Designing a minibinder against an archaeal adapter protein

The target was the molybdopterin-guanine dinucleotide biosynthesis adapter protein from a Heimdallarchaeota archaeon. The site spanned several beta strands and their neighboring helices and loops.

Target sequence: MKNNINQIFFMGLSGSGKTTLIEKIIPEISEISIFTIKFMHHAEFTVDPSYKDTRRHRNSGSVYTVCYAPNETILLINEEKRGTMLDFDELYNKLPPVDLVLVEGLNHPPKGSTIILILKNPNDFGYYKDQLAHLNVIAIVCRTKFDLNSEIQFSPVLNMMNYEDFDELIRVIRQQLK

The starting binder, 72 residues long: MKVVTESGLTITAEYDPEGDILIRVANTNRNLSDIDDLDLRQRYLELAFRVAEYFREGRPLPPTMDRIPYRR

The predicted pose of the binder on its target:
């Protein structure tokens, strides 16, 4: 468990709903410890904007929330939740024991990364197509149902506003934890 | 609680109104690339966790905080 930290990167254009989706996911897997990371791209807005997004992660149940701004690293620790989680890490490591790391804001995840792609509209898929060839895409999420050509896509395409599709997303995420 | 380390990092630690711990590790002399400097960002995150440990225990943050060994 302690050396089996799973990371899921949430890719999507600004305004696609990455933070909202993460907020919905966290409470559905509340039995595990969750670490969230937000990459900020605009230093001019970091005076207080990082509190806004990191507070949203924390309020959804994230135990550790990180913001990487250009000139600072911000760590917010939900002390109440940290104190109630079971600690399975009996050996030293670089980070406190966590079962899952959710990352948003990194535009180019490392090759082989596990990702969820969020599309505001279906037409944005083409923008990502070449990049996705190097990634482990476990789901594509959109606010509306749409079909991709079968020869382009084998990951589930899910409507985040549909309860059955959201349950499927949670199941896909849980499969990564095994 | 605040310290400026000998290496020039500004570290702050505080409880917010909800009782959460908020740690900031700032390097005002360097803007890090959020993509190309991931190793340095990891080191600052490790430092932030050490700072949180000190803060929770009520220990002062020494100016050498960024050189204190991190237990792995």
């Amino acid at each position: 468990m302690k050396n089996n930290i799973n990371q899921i990167f949430f890719m999507g254009l600004s305004g696609s709903g990455k933070t909202t989706l993460i907020e919905k996911i966290i409470p559905e897997i509340s039995e595990i410890s969750i670490f969230t990371i937000k990459f900020m791209h605009h230093a001019e807005f970091t005076v207080d904007p990082s509190y806004k997004d990191t507070r949203r992660h924390r309020n959804s149940g994230s135990v550790y929330t990180v913001c990487y701004a250009p000139n600072e690293t911000i760590l917010l620790i939900n002390e109440e939740k940290r104190g109630t989680m079971l600690d399975f890490d009996e050996l030293y490591n670089k980070l406190p024991p966590v079962d899952l790391v959710l990352v948003e804001g990194l535009n180019h995840p490392p090759k082989g990364s596990t990702i969820i792609l969020i599309l505001k509209n279906p037409n944005d898929f083409g923008y990502y197509k070449d990049q996705l060839a190097h990634l482990n895409v476990i789901a594509i999420v959109c606010r509306t149902k749409f079909d991709l050509n079968s020869e382009i896509q084998f990951s589930p395409v899910l409507n985040m506003m549909n309860y059955e599709d959201f349950d499927e997303l949670i199941r896909v995420i849980r499969q990564q934890l095994k | 609680m605040k310290v400026v380390t000998e290496s020039g990092l500004t570290i702050t630690a505080e409880y917010d109104p909800e009782g959460d711990i908020l740690i900031r590790v700032a390097n005002t002399n360097r803007n890090l690339s959020d993509i190309d400097d991931l190793d340095l960002r990891q080191r600052y995150l490790e430092l932030a966790f050490r700072v949180a440990e000190y803060f929770r225990e009520g220990r002062p943050l020494p100016p050498t905080m960024d050189r204190i060994p991190y237990r792995r």

Every structure and every effect on binding described here came from computation, not from an experiment. The starting design, which could not be placed reliably on the target, served as the first parent sequence.

The first variant tried I23V, V25I, L38Y and R41A, and predicted binding rose. The binder now had a defined position, with V23 and I25 in its third strand forming backbone hydrogen bonds to target L75 and T73. In its second helix, Y38 rested on target L106, while A41 touched target Y68 and hydrogen-bonded to it through the backbone. Trading a long arginine for alanine may have let the helix approach, although no substitution was tested alone. This became the parent sequence.

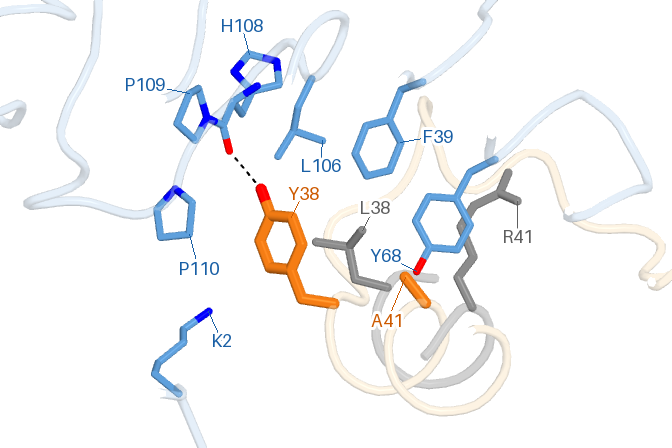
R41A and L38Y near target F39, Y68 and L106, with old side chains gray, new ones orange and target residues blue. Throughout, dashed lines are the polar contacts of just the one model drawn; the text goes by what most predictions agree on, which may be fewer bonds.

For L22F, I25V, F49M and R50Y, modelled binding went down sharply, and no dependable complex emerged. In the parent, strand residue L22 had lain against target Y51 and L76, and helix residue F49 among target F35, Y64, L75, I77 and F88. Binder R50 had no steady partner. Flexible methionine may have filled that hydrophobic patch less well than a flat ring.

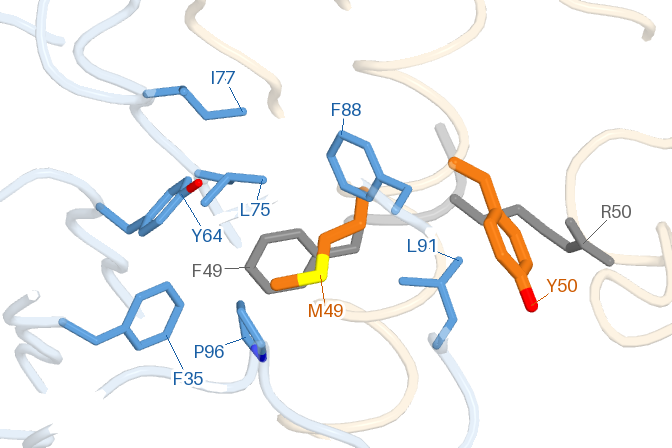
F49M and R50Y beside target F35, Y64, L75 and F88.

The binder was next altered by V23D and E53M, and its predicted grip loosened greatly, leaving its position uncertain. V23 had paired with the backbone of target L75, while E53 in the second helix had touched target F88. Aspartate is a poor strand former and costly to bury, so it plausibly disrupted the pairing.

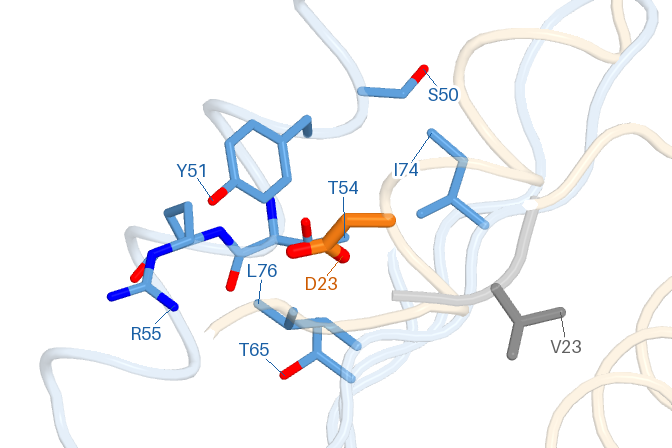
V23D, laid onto the parent's pose, near target Y51, I74 and L76.

Variant I25D with E53G showed a large loss in computed affinity and had no clear binding mode. Aspartate replaced the isoleucine that had paired with target T73, and glycine removed the side chain beside target F88. Since glycine also tends to destabilize helices, either change could have harmed the binder's own fold.

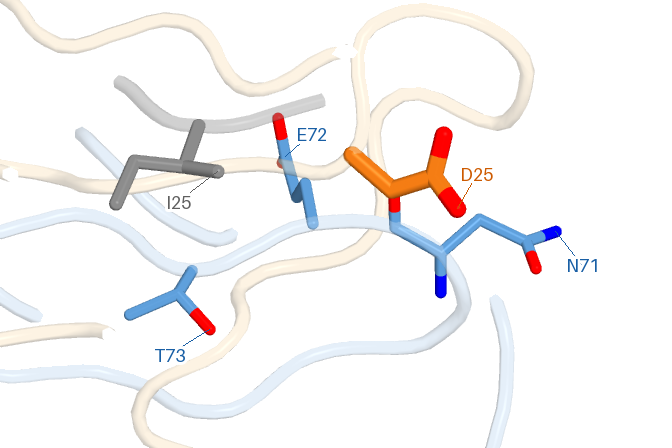
I25D, laid onto the parent's pose, beside target N71, E72 and T73.

With R24I and F49L, the binder was predicted to hold the target far less firmly. R24 had reached from the third strand to form salt bridges with target D48 and E72, which isoleucine cannot do. Leucine also offered less surface than F49 to the patch around target L75 and F88. Either loss might explain why no convincing complex formed.

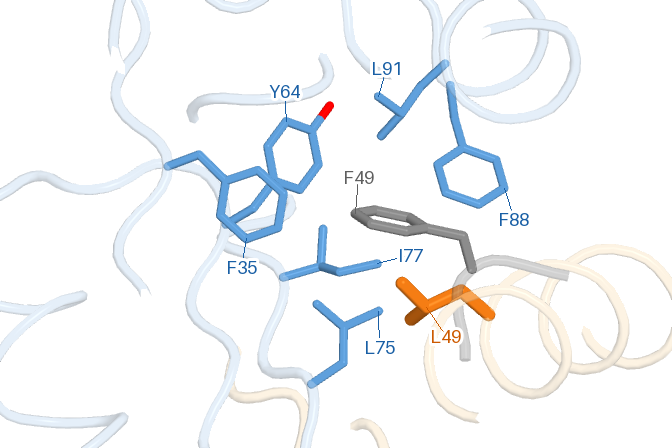
F49L, laid onto the parent's pose, among target F35, Y64, L75 and F88.

Next came N27D and E53R, and relative to the parent sequence, predicted binding improved greatly. Loop residue D27 kept the backbone hydrogen bond to target N71, while R53 gave up the contact with target F88 without finding a steady replacement. Those contacts did not explain the gain, but a rearranged loop may have contributed. Binder R30 now touched target P70 and hydrogen-bonded to target T73 and the E72 backbone, although binder T28 lost its bond to target N71. Both substitutions were carried forward.

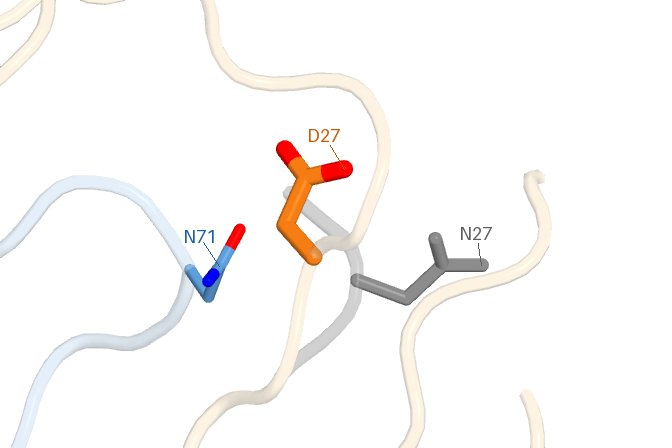
N27D next to target N71.

When I25V, V23I, A41R and P62Q were tried, binding dropped steeply in the model. The first three restored starting residues, and the fourth changed a loop position with no lasting target contact. The strand pairing survived, but R41 lost alanine's contact with target F39 and hydrogen-bonded to the backbone of target A69. The binder shifted, breaking its links from D16 to target Y51 and from R24 to target D48. Arginine may have been too bulky for the space beside target Y68.

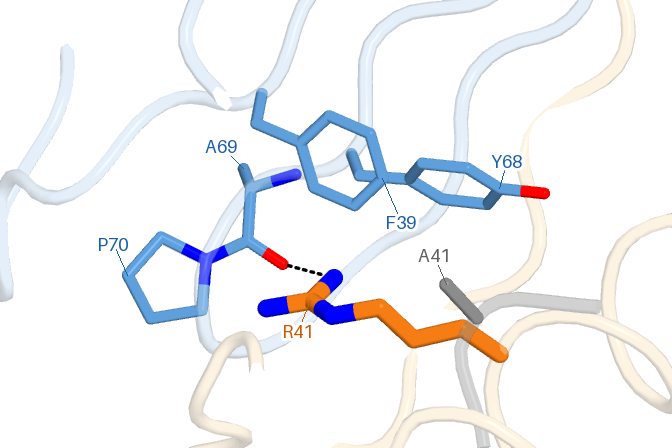
A41R near target F39, Y68, A69 and P70.

For D16Y and I25R, predicted binding went far down, and the binder could no longer be placed with confidence. D16, in the second strand, had made a hydrogen bond to target Y51 and a salt bridge to target R55. Tyrosine removed that negative charge, while arginine put a long, charged side chain on the strand paired with target T73. Both were plausible causes.

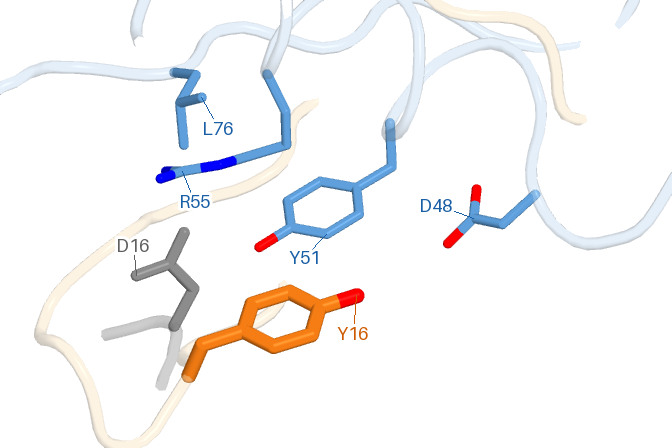
D16Y, laid onto the parent's pose, near target D48, Y51 and R55.

Altering the binder by L22V and F49Y loosened its modelled grip. V22 still touched target Y51 and L76. Y49 stayed against target Y64 and P96, but exchanged F35, L75 and F88 for K94 and L95. The added hydroxyl may have suited the hydrophobic patch poorly and displaced the ring. Binder D27 also lost its backbone bond to target N71.

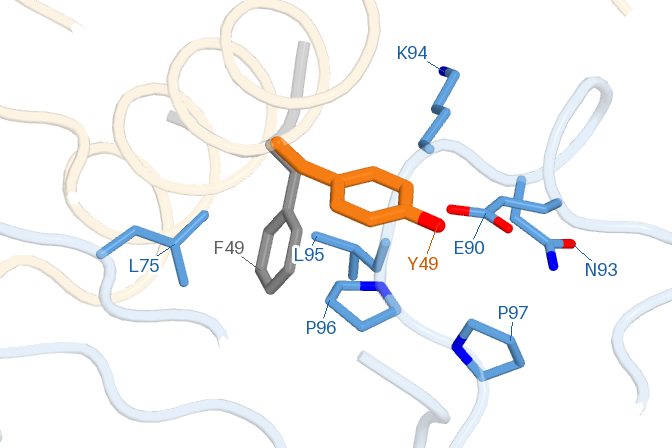
F49Y beside target L75, K94, L95 and P96.

The variant combining D20S, I21L, D36E and Y44F suffered a large loss in predicted affinity. In the third strand, D20 had formed salt bridges with target R55 and R58, which serine replaced with a hydrogen bond to R58, while L21 kept the backbone pairing with target I77. In the binder's helices, E36 lost the hydrogen bond to target N107, and F44 lost contact with target Y68. The binder shifted, perhaps because several polar anchors weakened together.

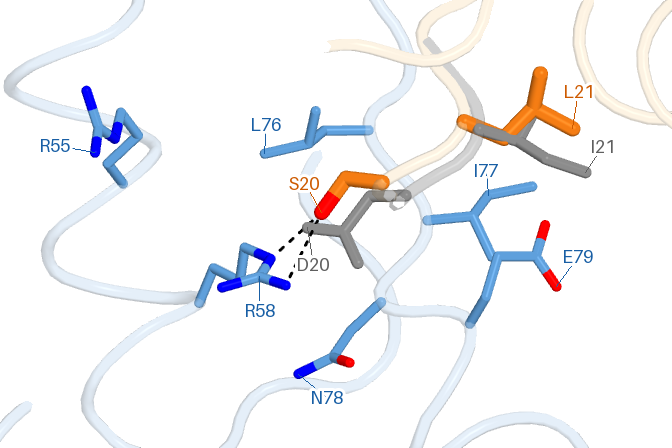
D20S and I21L near target R55, R58, I77 and E79.

With R24P and E46R, the binder was expected to hold on much less firmly, and its placement became unreliable. Proline removed the salt bridges to target D48 and E72, and its constrained backbone generally fits strands badly. In the second helix, E46 had formed a salt bridge with target K94, which arginine would probably repel.

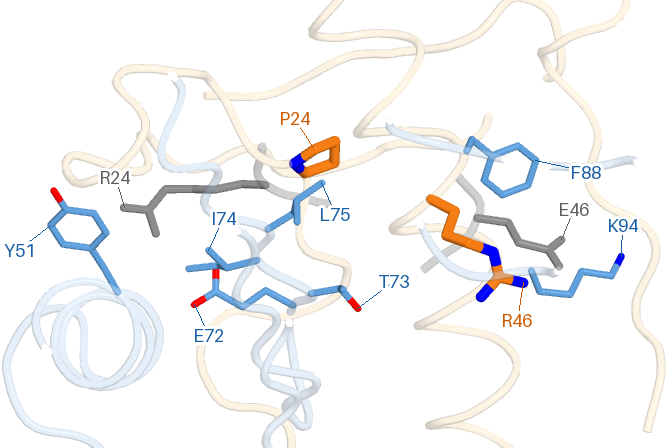
R24P and E46R, laid onto the parent's pose, near target E72, I74, F88 and K94.

E18D and E46H followed, and computed binding improved over the parent sequence. Loop residue E18 had simply rested against target R55, whereas the shorter D18 formed a salt bridge with it. H46 stayed against target F88 and traded the salt bridge with target K94 for a hydrogen bond to its backbone. That bridge was apparently dispensable, though either substitution could have supplied the gain. This variant became the parent sequence.

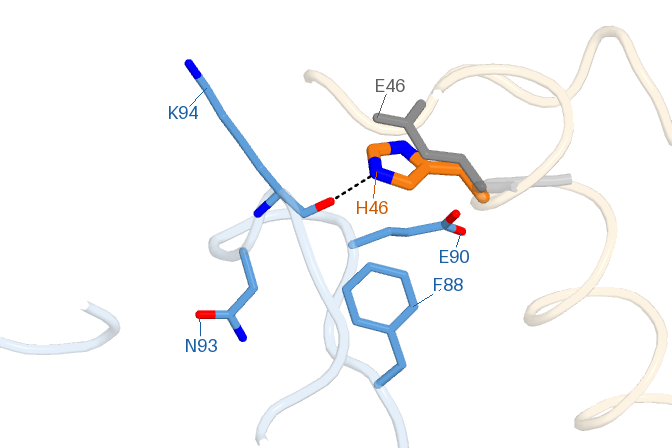
E46H beside target F88, E90, N93 and K94.

Trying D18N, I21S, L45K and F49D made predicted binding drop heavily, with no trustworthy complex. Helix residue L45 had touched target F35 and V66, and F49 had touched target Y64, L75, F88 and P96. Placing charges against this largely nonpolar surface was probably costly. Asparagine also removed the charge facing target R55, and serine shortened the side chain that had lain against target E79.

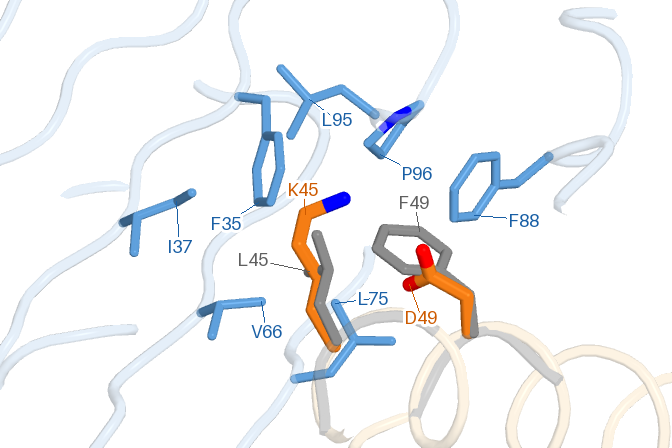
F49D and L45K, laid onto the parent's pose, among target F35, V66, L75 and F88.

For D20F, L32I, I35L and A52L, modelled binding went down markedly, and no clear arrangement remained. Phenylalanine could not replace the salt bridges from D20 to target R55 and R58, a likely cost. In the first helix, L32 had touched target P70, and I35 a patch including target F39 and Y68. Binder A52 had only grazed target L75 and I77, but leucine may have crowded them.

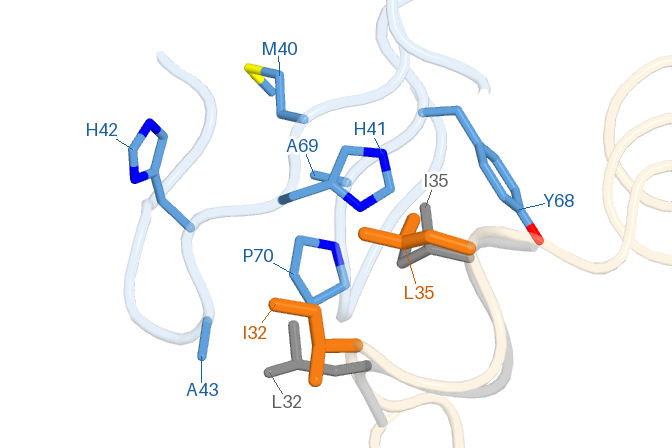
I35L and L32I near target H41, Y68, A69 and P70.

The binder was then altered by D20E, R24Q, T28V and D34P, which greatly loosened its predicted grip and left its position unresolved. Glutamate kept the charge facing target R55 and R58 but changed its reach, and glutamine removed the charge facing target D48 and E72. Binder T28 and D34 had merely brushed the target, though proline might have distorted the first helix.

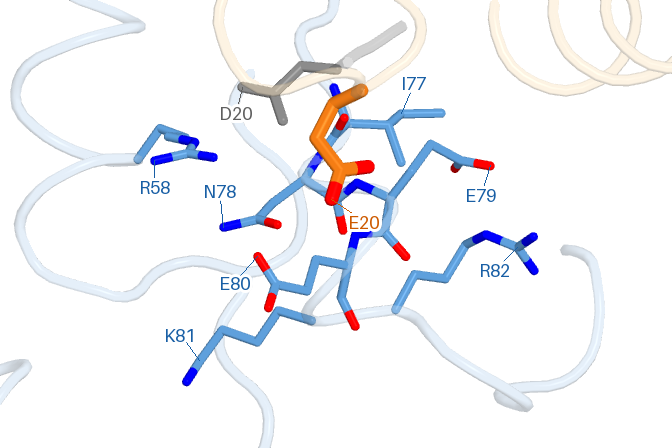
D20E, laid onto the parent's pose, near target R58, I77 and E79.

The variant carrying G19Y, I21F, N31I and F49M showed a large loss in computed affinity, with no well-defined complex. Binder G19 and N31 had made only glancing contacts with target E79 and P70, respectively. Bulky rings at 19 and 21 may have disturbed the strand where it paired with target I77, and methionine again removed the ring facing target L75 and F88.

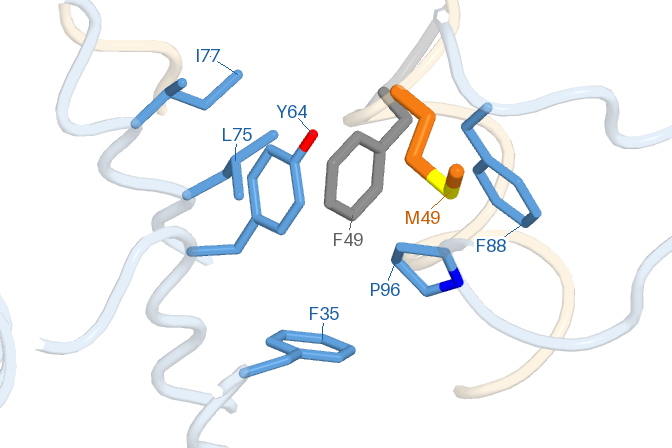
F49M, laid onto the parent's pose, among target Y64, L75, F88 and P96.

With I35L and Y70K, the binder was predicted to hold the target about as firmly as before. L35 lost target F39 but kept H41, Y68, A69 and P70. Near the binder's C terminus, K70 lay against target L91, which tyrosine had only skimmed. This suggested that I35L was not the main problem when it appeared earlier alongside D20F. The parent sequence was kept.

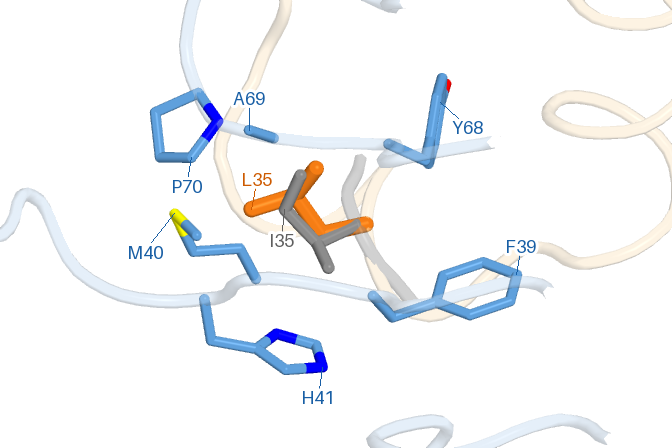
I35L beside target F39, H41, Y68 and P70.

The best design carried E18D, I23V, V25I, N27D, L38Y, R41A, E46H and E53R. It had a confidently modelled interface and was predicted to bind far better than the start.

Final sequence: MKVVTESGLTITAEYDPDGDILVRIADTNRNLSDIDDYDLAQRYLHLAFRVARYFREGRPLPPTMDRIPYRR

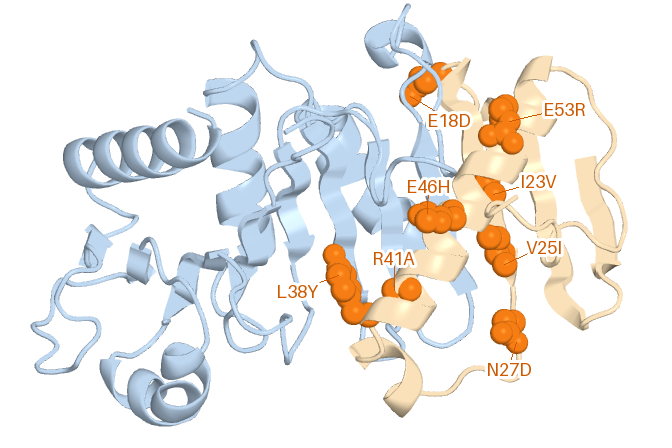
The final complex, with the target pale blue, the binder pale orange and side chains that differ from the start shown as orange spheres.

Overall, the predictions favored a binder strand running along the target's own, with I21, V23, I25 and loop residue D27 bonding to the backbones of target I77, L75, T73 and N71. Complementary charges surrounded that pairing. Binder aspartates at 16, 18 and 20 met target R55, with D20 also reaching R58, and binder R24 met target D48 and E72. In the final model, binder R50 and R53 also formed salt bridges with target E90, while R30 hydrogen-bonded to the target's turn around P70.

On the binder's helices, the predictions favored isoleucine or leucine at 35, tyrosine at 38 against target F9, F39 and L106, and a small residue at 41 beside target Y68. They also favored L45 and F49 on the target's hydrophobic patch, with H46 at its edge. Because substitutions always came in groups, these individual preferences remained inferences. The changes to avoid, by these predictions, were charges at binder positions 23, 25, 45 or 49, proline in the pairing strand, and replacements of D20, R24 or F49, even conservative ones.